# A minibinder for a bacterial nucleoside triphosphate pyrophosphatase

The target, a bacterial nucleoside triphosphate pyrophosphatase: MNVILGSRSPGRKKILTQMGYRFTVMDPNIDEKSIRNKNPKKLVVDIAYAKASVLLPKIKKPSILITTDTVVYCNNKIIEKPKDKKEAEKFLRLYIKYPAKTVTAILATNTINKKQKHGIDIATIWFHTIPKEIIKQLANQERVLTCAGGFYIDDPVLQKYVLKIDGTIESIIGLPIELTEKLIAEVST

The starting binder, of 87 residues: MDEKKVEELGKKLLKLQSKKFFTKKDREEFKKTVIEAFKEFGDNPEDFEEYGIYGVKEAAKPKKPTEDDIKMVYYAVEEILFELLDQ

Here is the predicted structure of the unmutated complex.
């Protein structure tokens, strides 16, 4: 059955390829800022469903559509993509004191049987204290502006300051392998 | 406040901090430990933070806890806040 990834994320594309899927990409291109919730778990689920709702009418072939959203939760705040370098620095300073949780929703939709199933994955990253000059270096990268939380976990400079991870690297990137496979299976039957 | 129970929380947090990897069972034990301690002597997350810091300091004696040891308290507070979102 055709698989469609409703995400532009290079990291998610890599993971889905590594899982052995053949797939095409569709960009949902929604205004995520118009969707608000103080609960990060409900927020990412709502956004994943909104992405599916705009993509499903455009799908003509029998398909399994995967839509996703990820936010970071740290110090009682939902942290999305930073607006600029300054905000990325601010986010990194939070992680010195508080662990960062990645909160990811995966939604699988089967266009034939109309089944939709979602799940939530949570991973946690702890950081050592990061020196001020290293924070500026990390934040002064265009790539961090496209990442929820203002960091990408595979940055070799950042990796020096990772103390502990609860979860998987794929979860932190935003496509949790076990959950994604489970949901694809659940909508395929 | 039961100082012995607060020190016992500190000991459990330090034990988890010392592990090189964090299994699913460690995560569940951490969550259980934190929620039970909050129910016993937390009026709110801020008071729990103070008790957690005290407990970690006492449990670490005669040494001083590291910054990473103290971060276990902040992780515990964040777990409480995260759980309260569902209420």
């Amino acid at each position: 059955m055709n698989v469609i990834l409703g995400s532009r994320s290079p990291g998610r594309k890599k993971i889905l390829t590594q899982m052995g899927y053949r797939f095409t990409v569709m960009d949902p291109n929604i205004d995520e800022k118009s969707i608000r919730n103080k609960n990060p778990k409900k927020l990412v689920v709502d956004i994943a469903y909104a992405k599916a709702s705009v993509l499903l009418p455009k799908i003509k072939k029998p398909s399994i559509l995967i839509t996703t959203d990820t936010v970071v939760y740290c110090n009682n705040k939902i942290i999305e993509k930073p607006k600029d370098k300054k905000e990325a620095e601010k986010f990194l300073r939070l992680y010195i004191k508080y662990p960062a949780k990645t909160v990811t929703a995966i939604l699988a939709t089967n266009t034939i049987n109309k089944k939709q199933k979602h799940g939530i994955d949570i991973a946690t990253i702890w950081f050592h204290t990061i020196p001020k000059e290293i924070i500026k270096q990390l934040a002064n990268q265009e790539r961090v502006l496209t990442c929820a939380g203002g960091f990408y976990i595979d940055d070799p400079v950042l990796q020096k300051y990772v103390l502990k991870i609860d979860g998987t690297i794929e979860s932190i990137i935003g496509l949790p392998i076990e959950l994604t496979e489970k949901l694809i299976a659940e909508v395929s039957t | 406040m039961d100082e012995k129970k607060v020190e016992e929380l500190g000991k459990k947090l330090l034990k988890l901090q010392s592990k090189k990897f964090f299994t699913k069972k460690d995560r569940e034990e951490f969550k259980k430990t934190v929620i039970e301690a909050f129910k016993e002597f937390g009026d709110n997350p801020e008071d729990f933070e103070e008790y957690g810091i005290y407990g970690v300091k006492e449990a670490a004696k005669p040494k001083k806890p590291t910054e990473d040891d103290i971060k276990m308290v902040y992780y515990a507070v964040e777990e409480i806040l995260f759980e309260l979102l569902d209420q």

The binder lays its fourth helix across target strands bearing Y73, K101, I122, T124 and W126, with its end near the target's N39, P40 and K41. Its first loop and second helix meet the target's K164 and D166. All structures and effects on binding here are computed, not measured. Each mutant is compared with the parent sequence, the best design up to that point.

## L to E at position 16, L to Y at position 81

The binder's L16, in the first helix, grazes target K164, while L81, in the fourth, rests against target N76. When both mutations enter the binder, predicted affinity rises sharply.

E16 makes no lasting contact, but Y81 reaches target Y73 as well as N76. The broader aromatic surface may explain the gain, although neither mutation is tested alone. This mutant becomes the parent sequence.

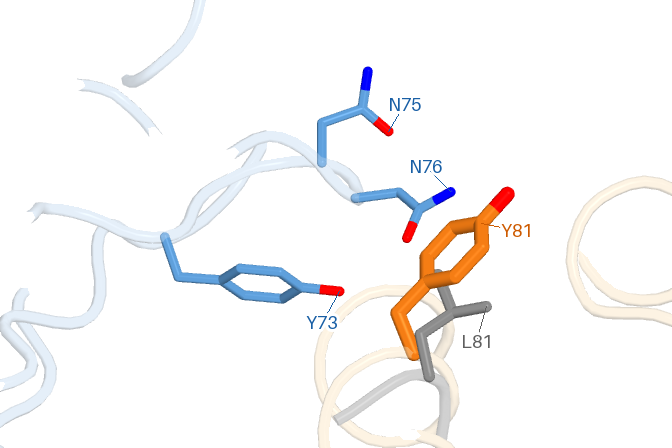
L to Y at position 81 beside target Y73, N75 and N76, with the old side chain gray, the new one orange and target residues blue. Each close-up shows one of several predicted models, with close polar atoms joined by dashes; only those that persist from model to model count as bonds in the text.

## Y to F at position 75, D to E at position 86

On the fourth helix, Y75 lies against target P99 and W126, and D86 forms a salt bridge with target K41. For predicted binding, the pair is highly detrimental.

The model finds no reliable placement for the binder. Either the missing hydroxyl or the longer acid could be responsible, and neither is kept.

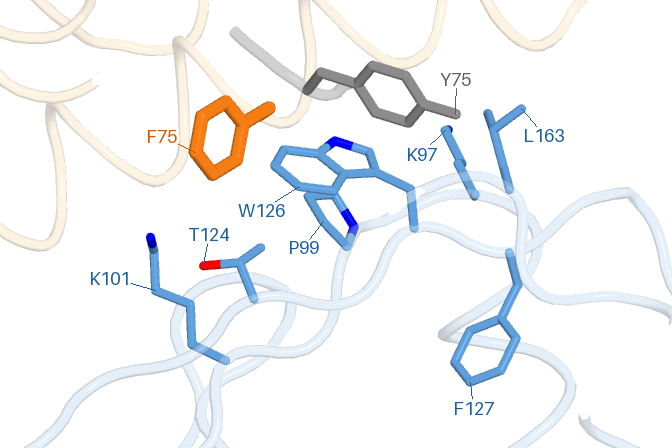
Y to F at position 75, near target P99, K101, T124 and W126.

## K to A at position 20, E to D at position 79

The binder's loop residue K20 has no stable partner, while E79, on the fourth helix, pairs with target K101. Modelled engagement of the target wanes steeply.

No dependable complex emerges. Aspartate may be too short to reach K101, though the loop mutation could also matter. The parent sequence stands.

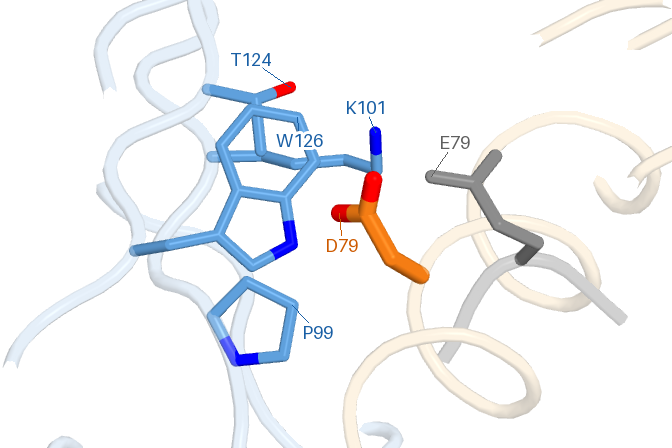
E to D at position 79, overlaid on the earlier pose near target K101, T124 and W126.

## E to N at position 78, E to W at position 79

The binder's E78 touches target Y73, C74 and P99 and hydrogen bonds to the backbone of target N75. Its neighbor E79 pairs with target K101. Together, the mutations push predicted binding far downward.

The binding geometry becomes uncertain. Removing adjacent negative charges beside a target lysine may be too costly, and the mutant is dropped.

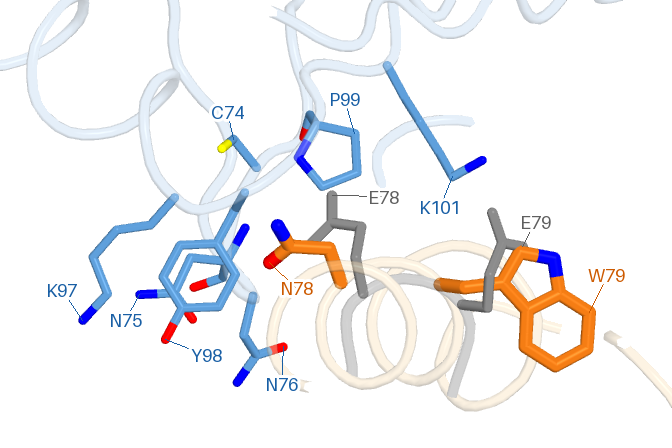
E to N at position 78 and E to W at position 79, overlaid on the earlier pose near target C74, N75, P99 and K101.

## K to N at position 20, F to L at position 82

The binder's K20 has no regular contact, whereas F82, on the fourth helix, nestles among target K41, Y73, K101, V103 and I122. With these mutations, predicted affinity falls.

N20 remains unengaged. L82 meets target P40, Y73 and K101, and the binder shifts, losing the hydrogen bond from its E49 to target Y98. Either mutation could account for the decline, and the parent sequence stays.

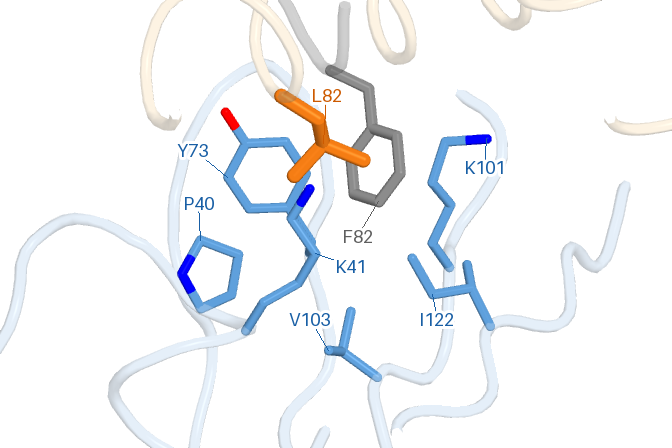
F to L at position 82, among target P40, K41, Y73, K101, V103 and I122.

## E to V at position 49, E to H at position 78

From the binder's third helix, E49 hydrogen bonds to target Y98, while E78 bonds to the backbone of target N75. For modelled binding, this combination is severely detrimental.

No credible pose remains. Valine's side chain cannot hydrogen bond, and histidine may be a poor substitute for a carboxylate at a backbone site. Both are discarded.

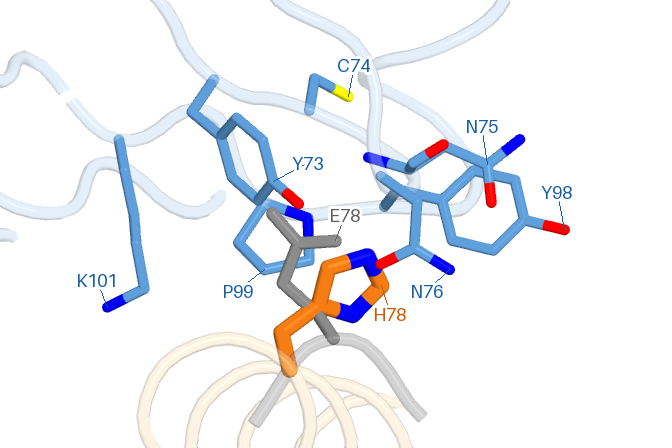
E to H at position 78, near target Y73, C74, N75 and P99.

## G to A at position 55, E to D at position 78, F to L at position 82

The binder's G55, in the third helix, makes no persistent target contact. E78 bonds to the backbone of target N75, and F82 fills the patch between target K41 and I122. Predicted engagement intensifies.

The binder shifts, and D78 hydrogen bonds to the backbones of both target N75 and N76. L82 again meets target P40, Y73 and K101. The shorter acid may suit this pose, while A55, still without a partner, may stabilize its helix. Credit cannot be divided, and all three pass into the new parent sequence.

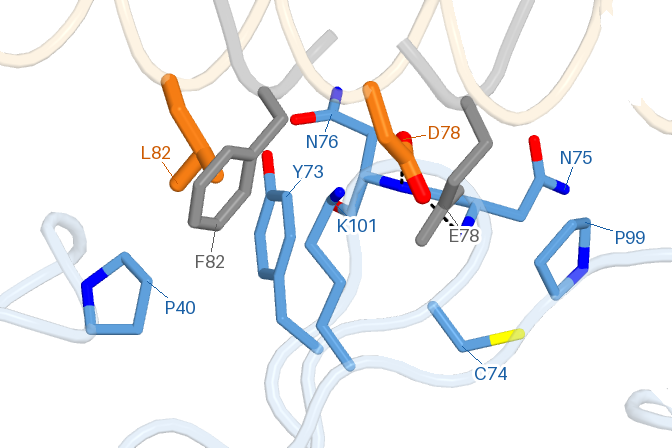
E to D at position 78 and F to L at position 82, beside target P40, Y73, N75, N76 and K101.

## K to R at position 20, D to N at position 78, Y to Q at position 81

The binder's K20 now brushes target K164 and I165, D78 holds the backbone of target N75 and N76, and Y81 leans on target N76. These mutations drive predicted binding sharply downward.

R20 only skims target K164. Q81 hydrogen bonds to target N75 and N76, but N78 gives up its backbone bonds and touches target K101 instead. The new bonds apparently cannot replace the acid and the ring, so the parent sequence remains.

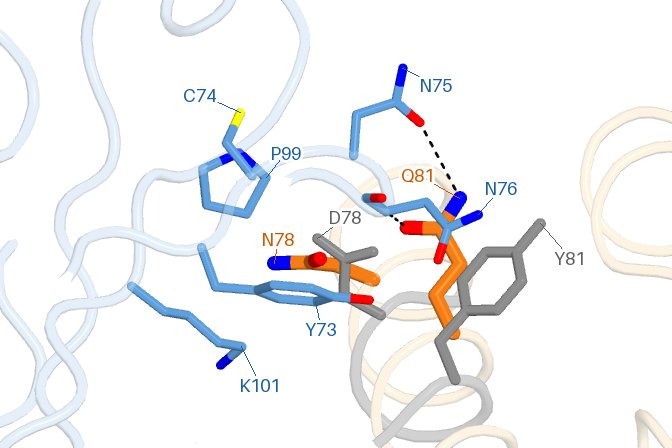
D to N at position 78 and Y to Q at position 81, near target Y73, N75, N76 and K101.

## K to I at position 20, L to V at position 82, L to F at position 85

The binder's K20 lightly touches target K164 and I165, and L82 meets target P40, Y73 and K101. Near the helix end, L85 lies against target K38 and N39. When all three change, expected affinity plunges.

The model cannot place the binder with confidence. Valine may underfill its site, or phenylalanine may crowd the target loop. None is retained.

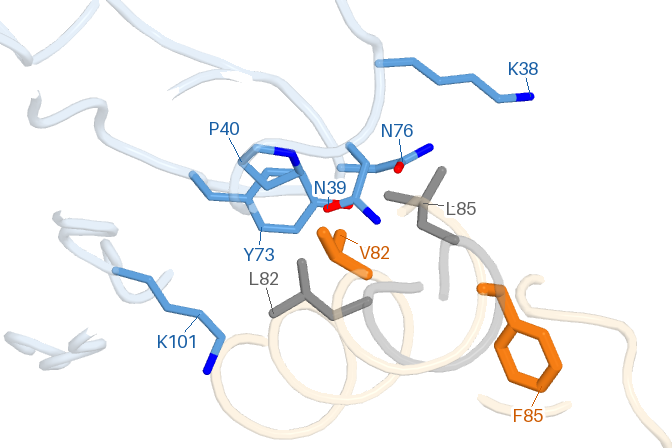
L to F at position 85 and L to V at position 82, overlaid on the earlier pose near target K38, N39, P40 and Y73.

## F to I at position 22, E to W at position 79

The binder's loop residue F22 rests on target D166, and E79 forms its salt bridge with target K101. For predicted binding, the pair is beneficial.

I22 touches target W126, K164 and D166, while W79 lies against target K101 and I122. Added nonpolar contact probably outweighs the lost charge pair. W79 fared very differently alongside N78, so its value may depend on a neighboring acid or on the shifted pose. This mutant becomes the parent sequence.

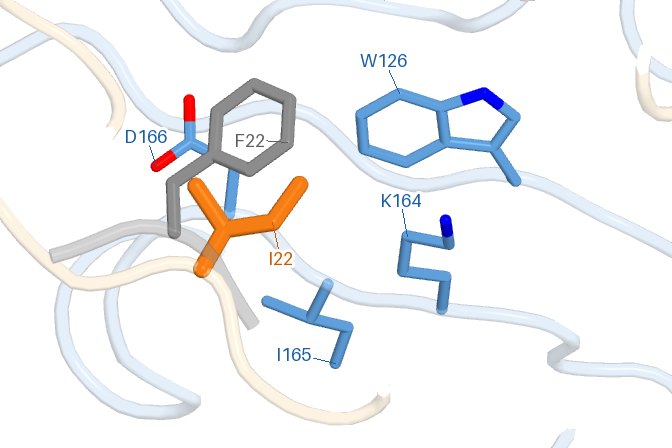
F to I at position 22, beside target W126, K164, I165 and D166.

## Y to L at position 81, D to N at position 86

The binder's Y81 spans target Y73 and N76, while D86 hydrogen bonds to target N39 and pairs with K41. Modelled engagement weakens greatly.

L81 contacts only target N76, and N86 scarcely reaches its former partners. Lost packing and lost charge may both contribute, and the mutant is set aside.

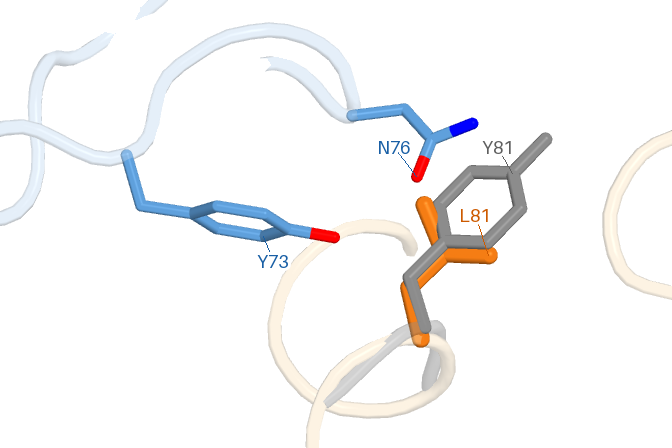
Y to L at position 81, beside target Y73 and N76.

## W to I at position 79, Y to K at position 81, L to F at position 82

The binder's W79 covers target K101 and I122, Y81 meets target Y73 and N76, and L82 sits by target P40. The trio sends predicted binding steeply downward.

I79 loses regular contact, K81 hydrogen bonds to target N75, and F82 reaches target K41 and I122. The binder's K71 also stops packing against target K97, P99 and W126, which suggests that the helix sits differently. The parent sequence stays.

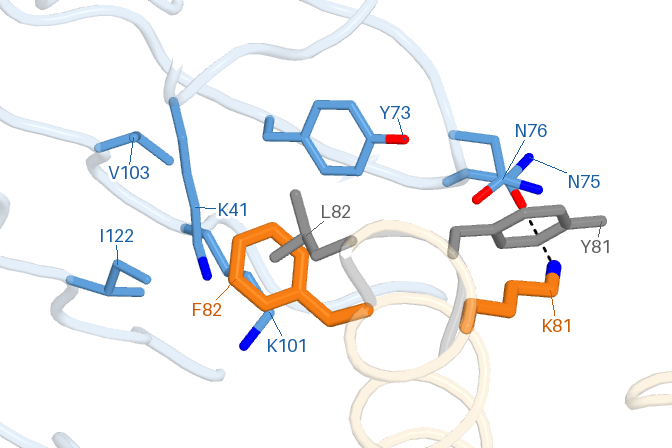
L to F at position 82 and Y to K at position 81, near target K41, Y73, N75, K101 and I122.

## Y to A at position 81, D to N at position 86

The binder's Y81 lies on target Y73 and N76, and D86 engages target N39 and K41. With both replaced, predicted affinity drops heavily.

A81 touches only target Y73. N86 keeps the hydrogen bond to target N39, but a neutral amide cannot form the salt bridge. Both losses probably count, and neither mutation is kept.

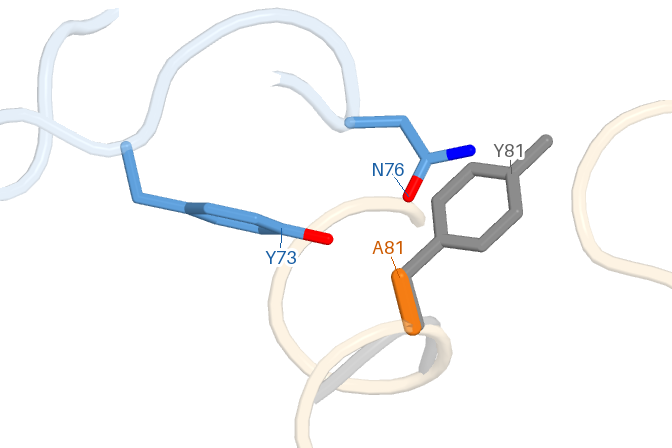
Y to A at position 81, beside target Y73 and N76.

## W to E at position 79, Y to L at position 81, L to F at position 82

The binder's W79, Y81 and L82 together cover target P40, Y73, N76, K101 and I122. For computed binding, restoring their starting identities is strongly detrimental.

E79 regains its salt bridge and F82 its broad patch, but L81 disengages. The binder's K71 again loses its packing, so local gains seem to come at a cost farther along the helix. The parent sequence is unchanged.

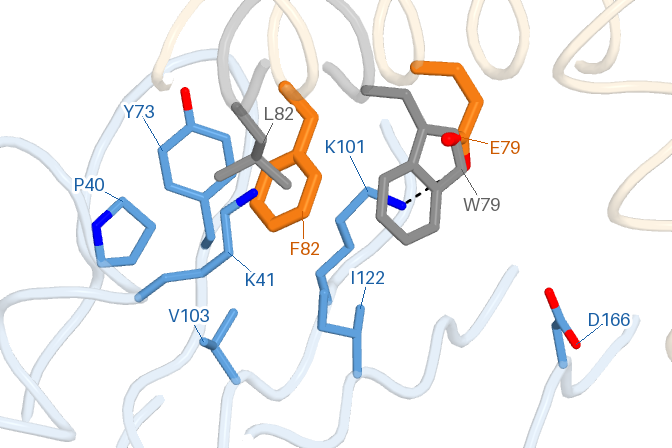
L to F at position 82 and W to E at position 79, near target K41, Y73, K101, V103 and I122.

## R to V at position 27, L to F at position 82

From the binder's second helix, R27 forms a salt bridge with target D166, while L82 touches target P40, Y73 and K101. Predicted engagement fades markedly.

V27 hardly reaches target D166. F82 adds contacts, yet the binder's K71 loses its packing once more, hinting that the larger ring displaces the helix in this background. The broken salt bridge may matter as much. The mutant is dropped.

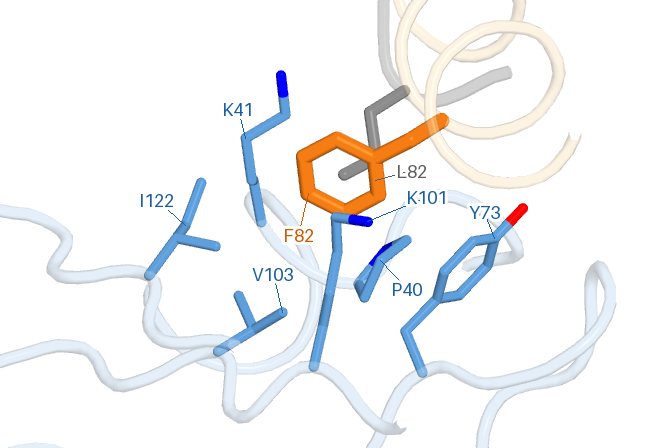
L to F at position 82, among target P40, K41, Y73, K101, V103 and I122.

## Y to F at position 75, Y to L at position 81

The binder's Y75 lies against target K101, T124 and W126 and hydrogen bonds to target D166. Y81 meets target Y73 and N76. The pair pushes modelled binding far downward.

Both replacements keep their packing partners, but F75 lacks the hydroxyl needed for the bond to target D166. That loss and the smaller surface of L81 are plausible causes. The parent sequence stands.

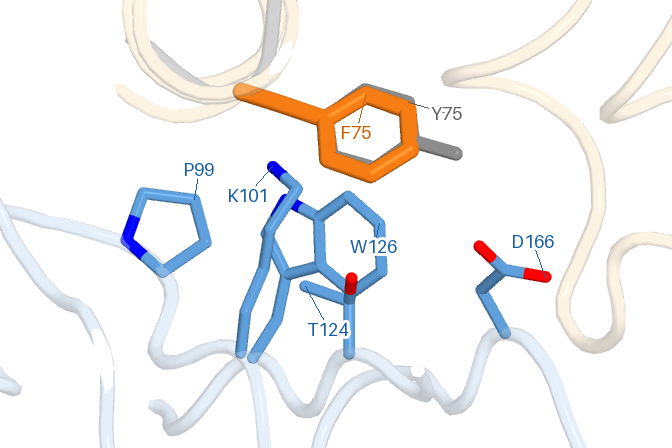
Y to F at position 75, near target K101, T124, W126 and D166.

## What this target wants from a binder

The best design overall: MDEKKVEELGKKLLKEQSKKFITKKDREEFKKTVIEAFKEFGDNPEDFEEYGIYAVKEAAKPKKPTEDDIKMVYYAVDWIYLELLDQ

It carries E16, I22, A55, D78, W79, Y81 and L82. Its interface is modelled with confidence, and it is predicted to bind far better than the starting binder.

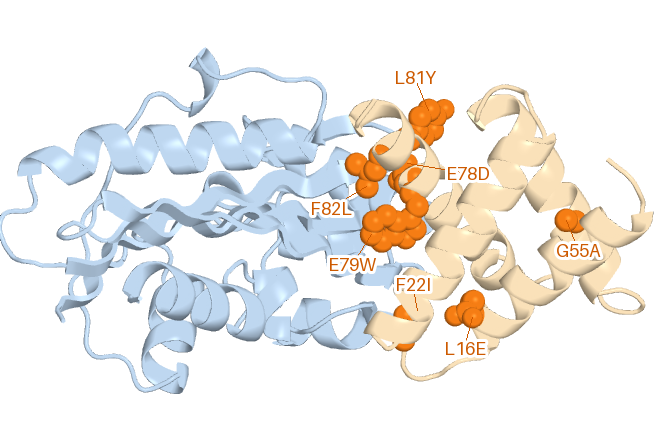
The final complex, with the target pale blue, the binder pale orange and side chains that differ from the start as orange spheres.

The predictions favor an interface carried by the binder's fourth helix. They prefer tyrosine at position 75, for packing on target W126 and bonding to D166, and at position 81, for spanning target Y73 and N76. Position 78 suits a short acid facing the backbone of target N75 and N76. In that setting, tryptophan at 79 covers target K101 and I122, and leucine fits at 82. Outside this helix, isoleucine at 22 adds packing against target W126.

The predictions also favor keeping the salt bridges from binder R27 to target D166 and from binder D86 to target K41. They discourage neutralizing position 78 or 86, removing the hydroxyl at 75, replacing the ring at 81, and enlarging 82 once its neighbors have changed. Because every mutant combines mutations, these preferences are inferred from combinations and may depend on the surrounding sequence.